Target, a Vibrio solute-binding protein of family 3, or one domain of it: MMKGSRAVGLLLSVLLSLNGYAKSITIGIENINYYPLYAYDKSMDSYSGYVPELLNNFGQAYGYKVDYLALPINRLYKKFYSGEIDAKFPDSDLWNTESRVGYQINYSTPVIELEEVMYVQQKDKDLRLANFNKLGIVRGMTPWKLSEEIESGQLKVLEADNPELLLEMVFKGRVQGVVMDRSVGQFLLSQMDQSISLDVNTWLLESDGGSYHLSNINNPSLISDFNQYLITHAEQVSQLQAKYGIKAAE

Starting minibinder: MSKGFRIRIHESANYIFIKIRFSDDYAIPIYLKGFKKGGLYHYRIVVFDDKTKLRAEVSSSSPEEAKAKALAVAALGVLYLILKHLRE

The two are predicted to dock like this:
């Protein structure tokens, strides 16, 4: 005999027409140029580099429709803690630690092993901590290796909106140094005015650094899927790393 | 007596950062980074003494043992640096 099954049939056909996007996710990424790792192009409103391509490939393999949200670092943290994004990149358990108290944050295995270097003027290539008093950072970055020097007031911090401005500030002497990944710094300097020449100081930081991770709060299966993708697609990931000149994670 | 120091530690799964602060503008960082190589678990230890960089590497078949070895080496480095500072 007839029941409400006709309405159920209509509802099912509507639901089936919506199933073209099985798992839509929004990944918040910093809105800076950190090529070859990741780079936001403001004029094109688009991402390039190793990480966006890696995440796109992951999404294709696991049935995720990946959407990016480009945000300045501090707004990215706000969206992350509010649960408005499905994942954040980059992230580390060494960052923003006081604000993380009370959250259960899921971190992927390392996506990028960092070779962090301090870019300085050539005259400062041997500058030591005792004479280091002016650091440039991208607004919202956590210079955790130098947090005590900043907290004490010995090391003053000047902020800029992007890494290119920081390199110019070092060249012009407005700060003594800026920390960034070696490959990023090499790329950015290669794109800048050829008269801009900087050196790396090896006394203020050890270049063996931390790692960058994908993280989230509310969807641990996304992180476990991503970790599994990194394992099962290791050869493809290695080829992608080679394409961008990225050191393999250990 | 008038000479003091402070030690601060930041730790993640495979990375330990120790900083010994002797004054507002003098501190010595120590880095311990874990990695896997050749079927063994390794830790690289780097101490940024004011005039030199001291490096060590330890390994074990157990990640817990490798970390314990690395922390023992770091502890000796910390003690050395504290004693050196007190003699100045």
């Amino acid at each position: 005999m007839m029941k409400g099954s006709r309405a159920v049939g209509l509802l099912l056909s509507v639901l089936l027409s919506l199933n073209g996007y099985a798992k839509s996710i929004t990944i918040g990424i910093e809105n800076i140029n950190y090529y070859p790792l990741y780079a936001y192009d403001k004029s094109m409103d688009s991402y390039s580099g190793y990480v966006p391509e890696l995440l796109n490939n992951f999404g294709q393999a696991y049935g995720y429709k990946v959407d990016y949200l480009a945000l300045p670092i501090n707004r990215l943290y706000k969206k992350f803690y509010s649960g408005e994004i499905d994942a954040k990149f980059p992230d580390s358990d060494l960052w923003n630690t006081e604000s993380r108290v009370g959250y259960q944050i899921n971190y992927s295995t390392p996506v990028i092993e960092l070779e962090e270097v301090m870019y300085v003027q050539q005259k400062d290539k041997d500058l030591r901590l005792a004479n280091f008093n002016k650091l440039g950072i991208v607004r919202g970055m956590t210079p955790w290796k130098l947090s005590e020097e900043i907290e004490s007031g010995q090391l003053k911090v000047l902020e800029a909106d992007n890494p290119e401005l920081l390199l110019e500030m070092v060249f012009k002497g407005r700060v003594q140094g800026v920390v960034m990944d070696r490959s990023v710094g090499q790329f950015l300097l290669s794109q800048m005015d050829q008269s801009i020449s900087l050196d790396v100081n090896t006394w203020l930081l050890e270049s063996d650094g931390g790692s960058y991770h994908l993280s989230n709060i509310n969807n641990p299966s996304l992180i476990s899927d991503f970790n599994q993708y990194l394992i099962t697609h290791a050869e493809q990931v290695s080829q992608l790393q080679a394409k961008y000149g990225i050191k393999a994670a250990e | 007596m008038s000479k003091g120091f402070r030690i601060r530690i930041h730790e993640s799964a495979n990375y330990i950062f120790i900083k010994i602060r002797f004054s507002d503008d003098y501190a010595i960082p120590i880095y311990l980074k874990g990695f896997k190589k050749g079927g063994l678990y390794h830790y690289r230890i780097v101490v940024f003494d004011d005039k030199t960089k001291l490096r060590a590497e330890v390994s074990s078949s157990s990640p817990e043992e490798a970390k314990a070895k690395a922390l023992a080496v770091a502890a000796l480095g910390v003690l050395y640096l504290i004693l050196k500072h007190l003699r100045e």

The binder's strands lie against target loops bearing Trp144, Lys145 and Thr202 to Gly210, and a helix bearing Glu148, Glu149 and Glu151. The binder ends at residue 88, so higher numbers always belong to the target. All structures and binding changes here are computed, and none has been confirmed by measurement. Each variant is compared with its parent, the best design up to that point.

Phe17Tyr changes a second-strand ring resting on Trp144 and Lys145. The predicted binding verdict is neutral, and the parent stays. Tyrosine keeps both contacts and hydrogen-bonds to the Lys145 backbone, for no evident benefit.

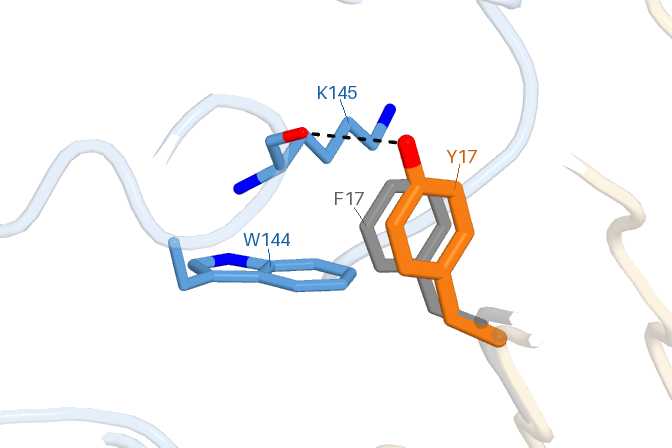
Phe17Tyr beside Trp144 and Lys145, with the old side chain gray, the new one orange and target residues blue. In every panel, a dashed line is a polar contact in that particular model; some don't hold up in repeat predictions, and the text doesn't count them.

Phe35Tyr alters a third-strand residue that grazes Glu250. The change seems to do little for modelled binding and is dropped. Tyrosine sits more fully against Glu250, but Phe48 loses contact with Trp203, perhaps offsetting that.

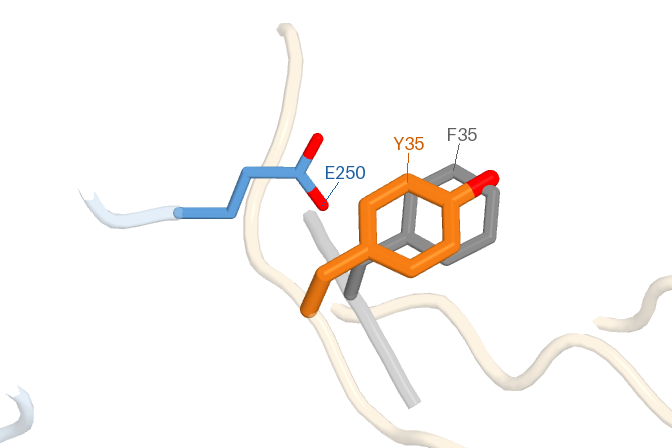
Phe35Tyr next to Glu250.

Phe48Gln replaces a fourth-strand ring lying against Trp203, Leu205 and Glu206. It is predicted to stabilize binding greatly and becomes the parent. Glutamine hydrogen-bonds to the Trp203 backbone, suggesting that this loop suits a polar partner. Elsewhere, Arg8 bonds to Ser147, Tyr15 bonds to Lys145, and His10 settles on Trp144.

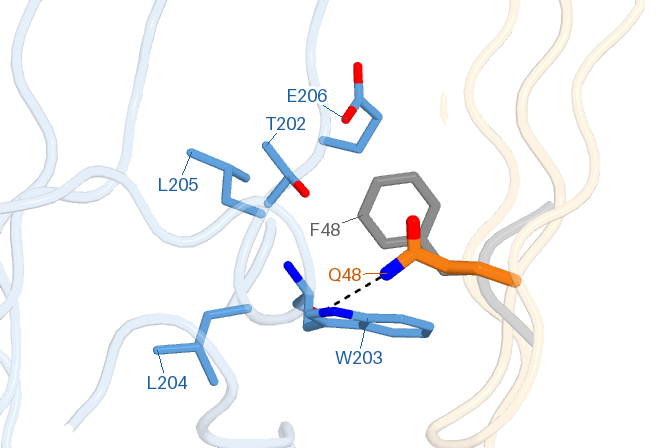
Phe48Gln along the loop from Thr202 to Glu206.

Gln48Asn shortens the side chain bonded to the Trp203 backbone. It hurts predicted binding badly, so glutamine stays. Asparagine bonds to the Thr202 backbone instead, and the Arg8 bond to Ser147 disappears. An amide alone is apparently insufficient without the right reach.

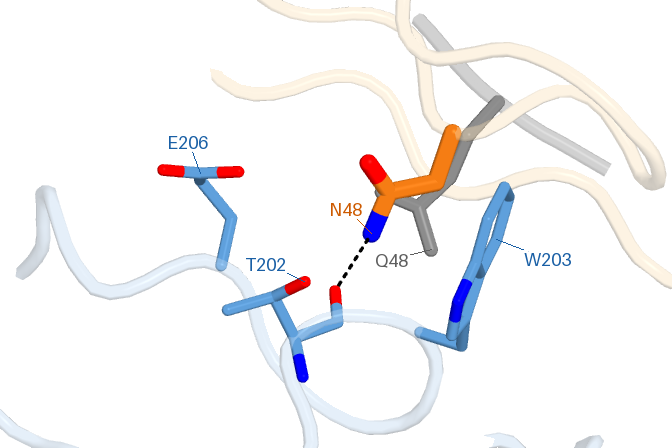
Gln48Asn with Thr202, Trp203 and Glu206.

Arg55Asn replaces a fifth-strand residue that forms a salt bridge with Glu206. With it introduced, expected affinity falls sharply, and arginine is retained. Asparagine makes no lasting contact, probably because it lacks both the length and the charge to engage the carboxylate.

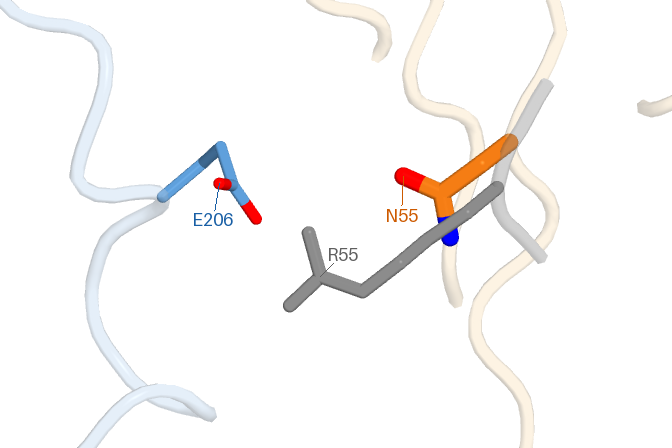
Arg55Asn opposite Glu206.

Gln48Ile puts a branched hydrocarbon in place of the amide bonded to Trp203. The computed verdict is strongly unfavorable, and the parent stands. Isoleucine leans on Trp203 and Glu206, but its side chain cannot hydrogen-bond, and Tyr15 lets go of Lys145. As with phenylalanine, nonpolar contact seems a poor substitute here.

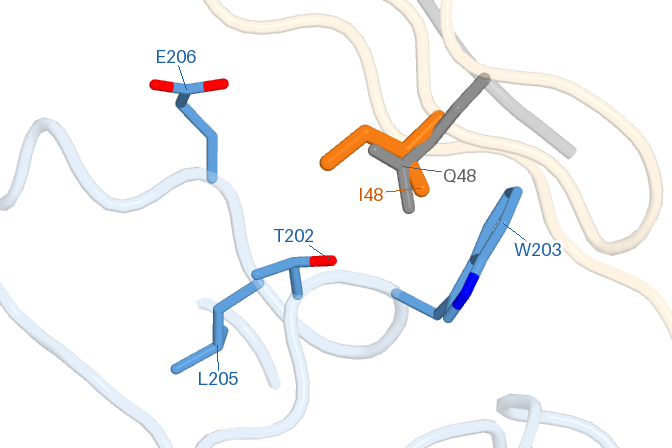
Gln48Ile with Thr202, Trp203, Leu205 and Glu206.

His10Ala/Asp50Glu changes a first-strand ring on Trp144 and a loop residue hydrogen-bonded to Arg128 and the backbones of Leu129 and Ala130. The pair seems to hurt modelled binding severely and is discarded. Ala10 only brushes Leu94, while the longer Glu50 gives up those bonds and lies against Trp203. Either loss could be responsible.

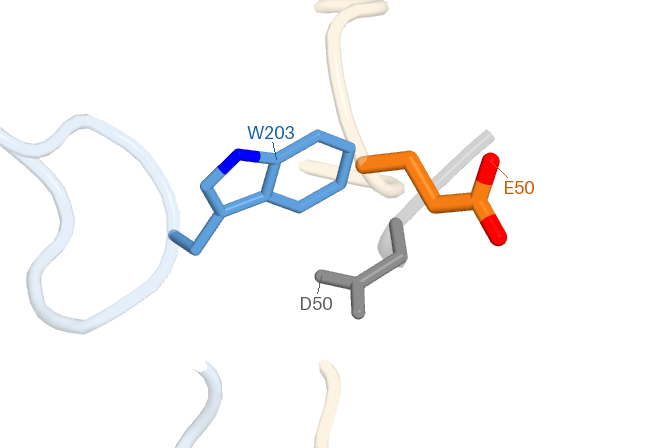
Asp50Glu near Trp203, with the old binder superimposed on the new pose.

Gly34Ala adds a methyl group at a third-strand position with no persistent target contact. It is predicted to stabilize binding and is carried forward. Alanine makes no contact either, but neighboring Lys33 gains a hydrogen bond to the Gly209 backbone. Replacing a flexible glycine may steady the strand.

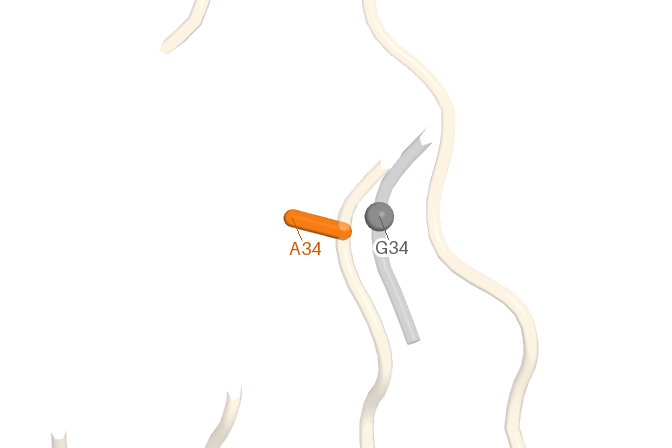
Gly34Ala, with no target residue near enough to be drawn.

Tyr15Pro removes a second-strand ring that touches Trp144, Lys145 and Asp208 to Gly210, hydrogen-bonding to Lys145 and the Asp208 backbone. It hurts computed binding and is not kept. Proline touches only Asp208 and Gly209, so the likely cost is the lost bridge between two target loops. It may also distort the strand.

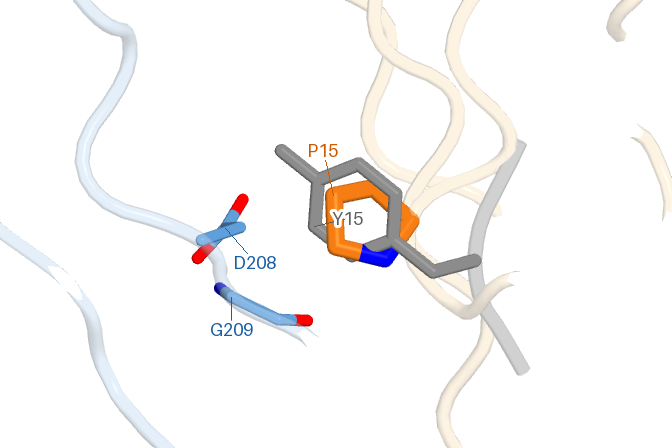
Tyr15Pro by Asp208 and Gly209, with the old binder superimposed on the new pose.

Met1Ile/Phe17Ala changes the first residue, which has no regular contact, and the ring on Trp144 and Lys145. Predicted affinity falls steeply, leaving the parent in place. Ile1 reaches Glu151, while Ala17 keeps Trp144 but loses Lys145. Removing the ring is a plausible cause, though neither change is tested alone.

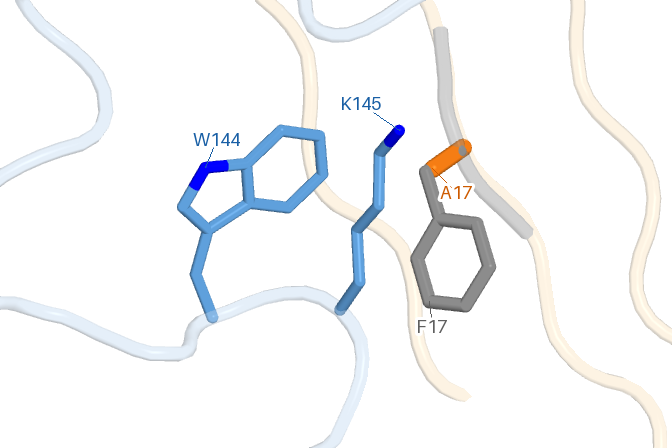
Phe17Ala with Trp144 and Lys145.

Arg6Tyr replaces a first-strand residue that now only skims Glu148. The modelled verdict is neutral, so Arg6 remains. Tyrosine lies against Glu148 and hydrogen-bonds to it. Lys19 gains a salt bridge there while Arg21 loses one to Glu149, so the rearrangement may be an even trade.

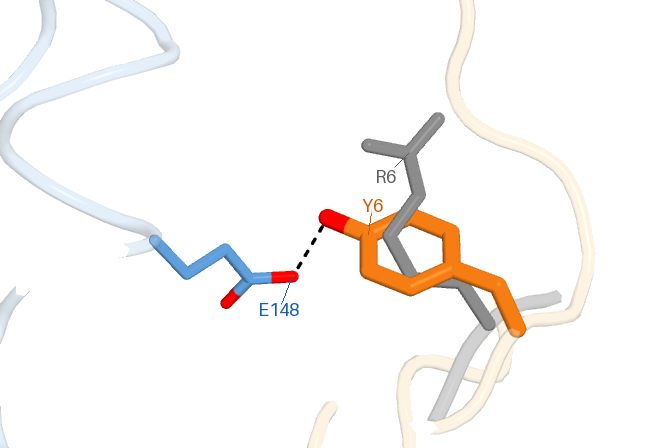
Arg6Tyr beside Glu148.

Arg21His alters a second-strand residue with salt bridges to Glu148 and Glu149. The change seems to hurt predicted binding considerably and is set aside. Histidine still touches Glu148 but forms neither bridge. Being shorter and mostly uncharged, it is probably a poor match for this acidic helix.

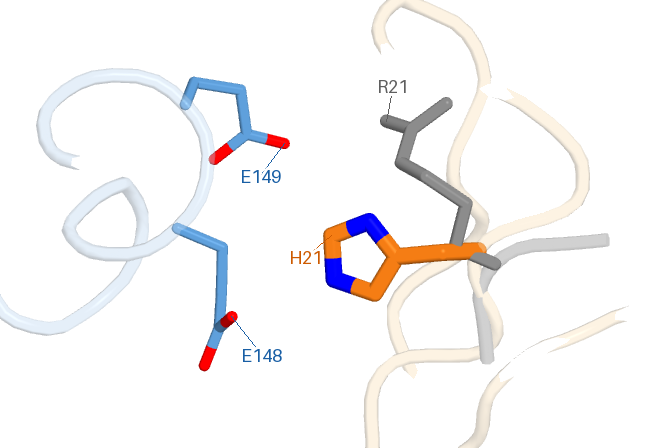
Arg21His facing Glu148 and Glu149.

Phe17Tyr returns on the parent containing Gln48 and Ala34, where the ring still rests on Trp144 and Lys145. This time it is predicted to destabilize binding, and phenylalanine stays. The hydrogen bond to the Lys145 backbone forms again, but Arg21 loses its bridge to Glu149. These contacts do not clearly explain the difference, and the hydroxyl helps in neither background.

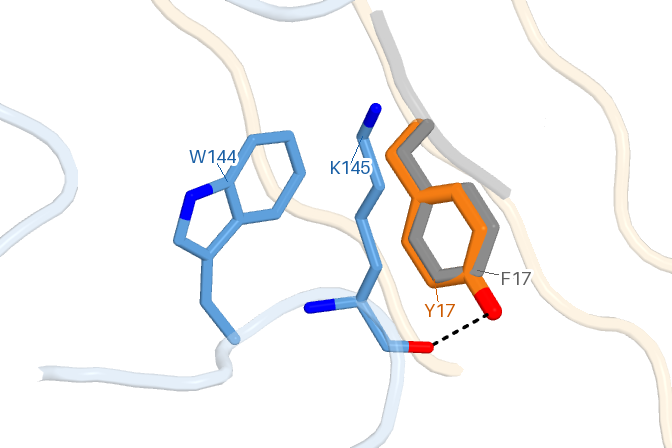
Phe17Tyr against Trp144 and Lys145.

His10Tyr/Pro29Arg changes the ring on Trp144 and a third-strand proline with no stable target contact. The pair helps computed binding and becomes the parent. Tyr10 stays on Trp144 and adds a hydrogen bond to Ser147. Arg29 lies against Leu129 and bonds to the Trp203 and Leu204 backbones, while nearby Tyr31 bonds to the Glu206 backbone. Both changes add plausible anchors, and the credit cannot be divided.

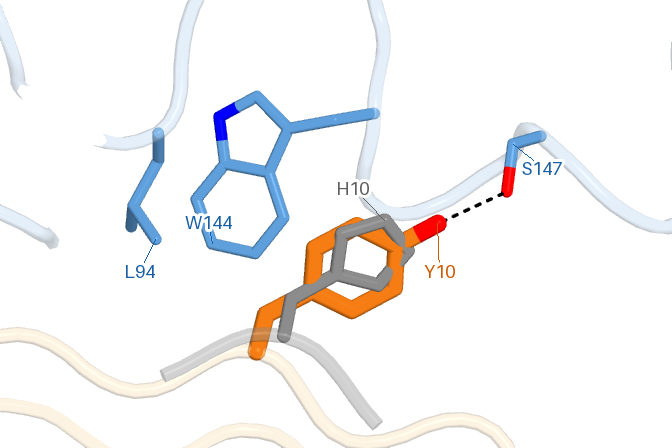
His10Tyr with Leu94, Trp144 and Ser147.

Lys51Asp reverses the charge of a loop residue in faint contact with Trp203. Expected affinity holds about steady, and the parent is unchanged. Aspartate is just as peripheral, which suggests that charge matters little here.

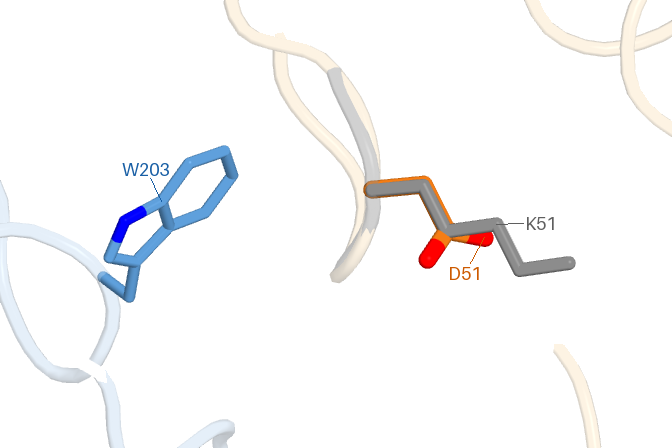
Lys51Asp near Trp203.

Asp49Leu changes another loop residue that just grazes Trp203. The predicted verdict is strongly unfavorable, so aspartate is kept. Leucine finds no steady contact, the binder shifts on the target, and Tyr15 loses Lys145 and Gly209. Asp49 may shape the turn leading to Asp50, since its own target contact seems too slight to explain the result.

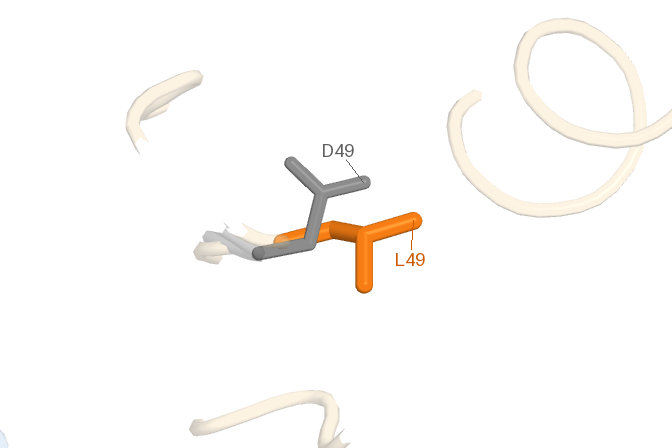
Asp49Leu, with the old binder superimposed on the new pose and no target residue near enough to be drawn.

Lys3Arg alters a loop residue near the N-terminus with no sustained target contact. The change seems to do essentially nothing for modelled binding and is dropped. Arginine hydrogen-bonds to Ser152 and Gln154, but such bonds at the rim may gain little over bonds to water.

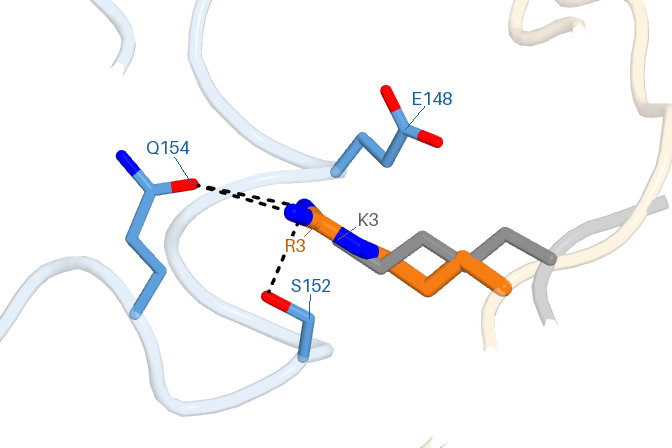
Lys3Arg with Glu148, Ser152 and Gln154.

Arg29Tyr replaces the side chain touching Leu129 and bonded to the Trp203 and Leu204 backbones. It is predicted to destabilize binding, so arginine stays. Tyrosine keeps Leu129 but trades those bonds for one to Glu149, and Tyr31 loses its bond to Glu206. Arginine's several hydrogen-bond donors probably suit the loop's carbonyls better than a single hydroxyl does.

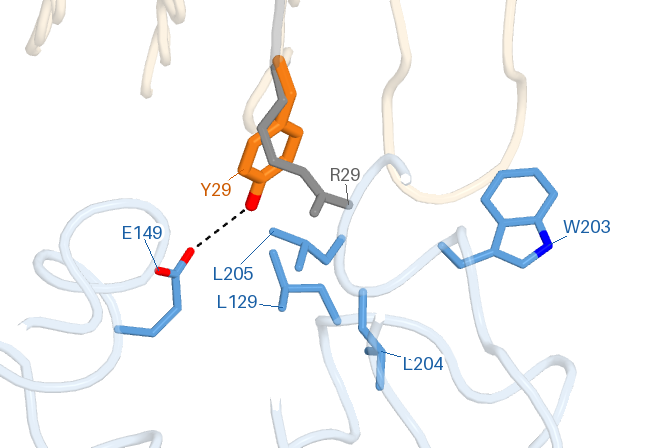
Arg29Tyr among Leu129, Glu149 and Trp203 to Leu205.

The best design overall is His10Tyr/Pro29Arg/Gly34Ala/Phe48Gln. It is predicted to bind far better than the start, with a confidently modelled interface: MSKGFRIRIYESANYIFIKIRFSDDYAIRIYLKAFKKGGLYHYRIVVQDDKTKLRAEVSSSSPEEAKAKALAVAALGVLYLILKHLRE

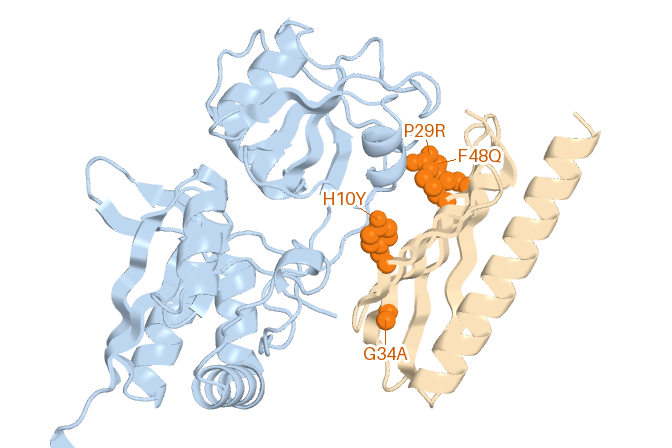
The final complex, with the target pale blue, the binder pale orange and side chains that differ from the start as orange spheres.

Against this target, the predictions favor long, positively charged side chains facing the glutamates, particularly Arg21 at Glu148 and Arg55 at Glu206. They favor aromatic rings around Trp144 and Lys145: Tyr15 most clearly, with Phe17 and Tyr10 supported less directly.

Along the Thr202 to Glu206 loop, they favor hydrogen-bond donors with enough reach, namely Arg29 and Gln48. Glutamine far outperforms phenylalanine, isoleucine and asparagine at position 48, although it has no steady target contact in the final model, so its role may be partly indirect. Ala34 and Asp49 seem to support the binder's shape, and Asp50 holds the loop from Arg128 to Ala130, though it was never changed alone.

The predictions argue against shortening the arginines at 21 and 55, placing proline at 15, adding a hydroxyl at 17, using tyrosine at 29, or making 48 or 49 hydrophobic. The changes tried at peripheral positions 3, 6, 35 and 51 bring no computed gain, even when they add contacts.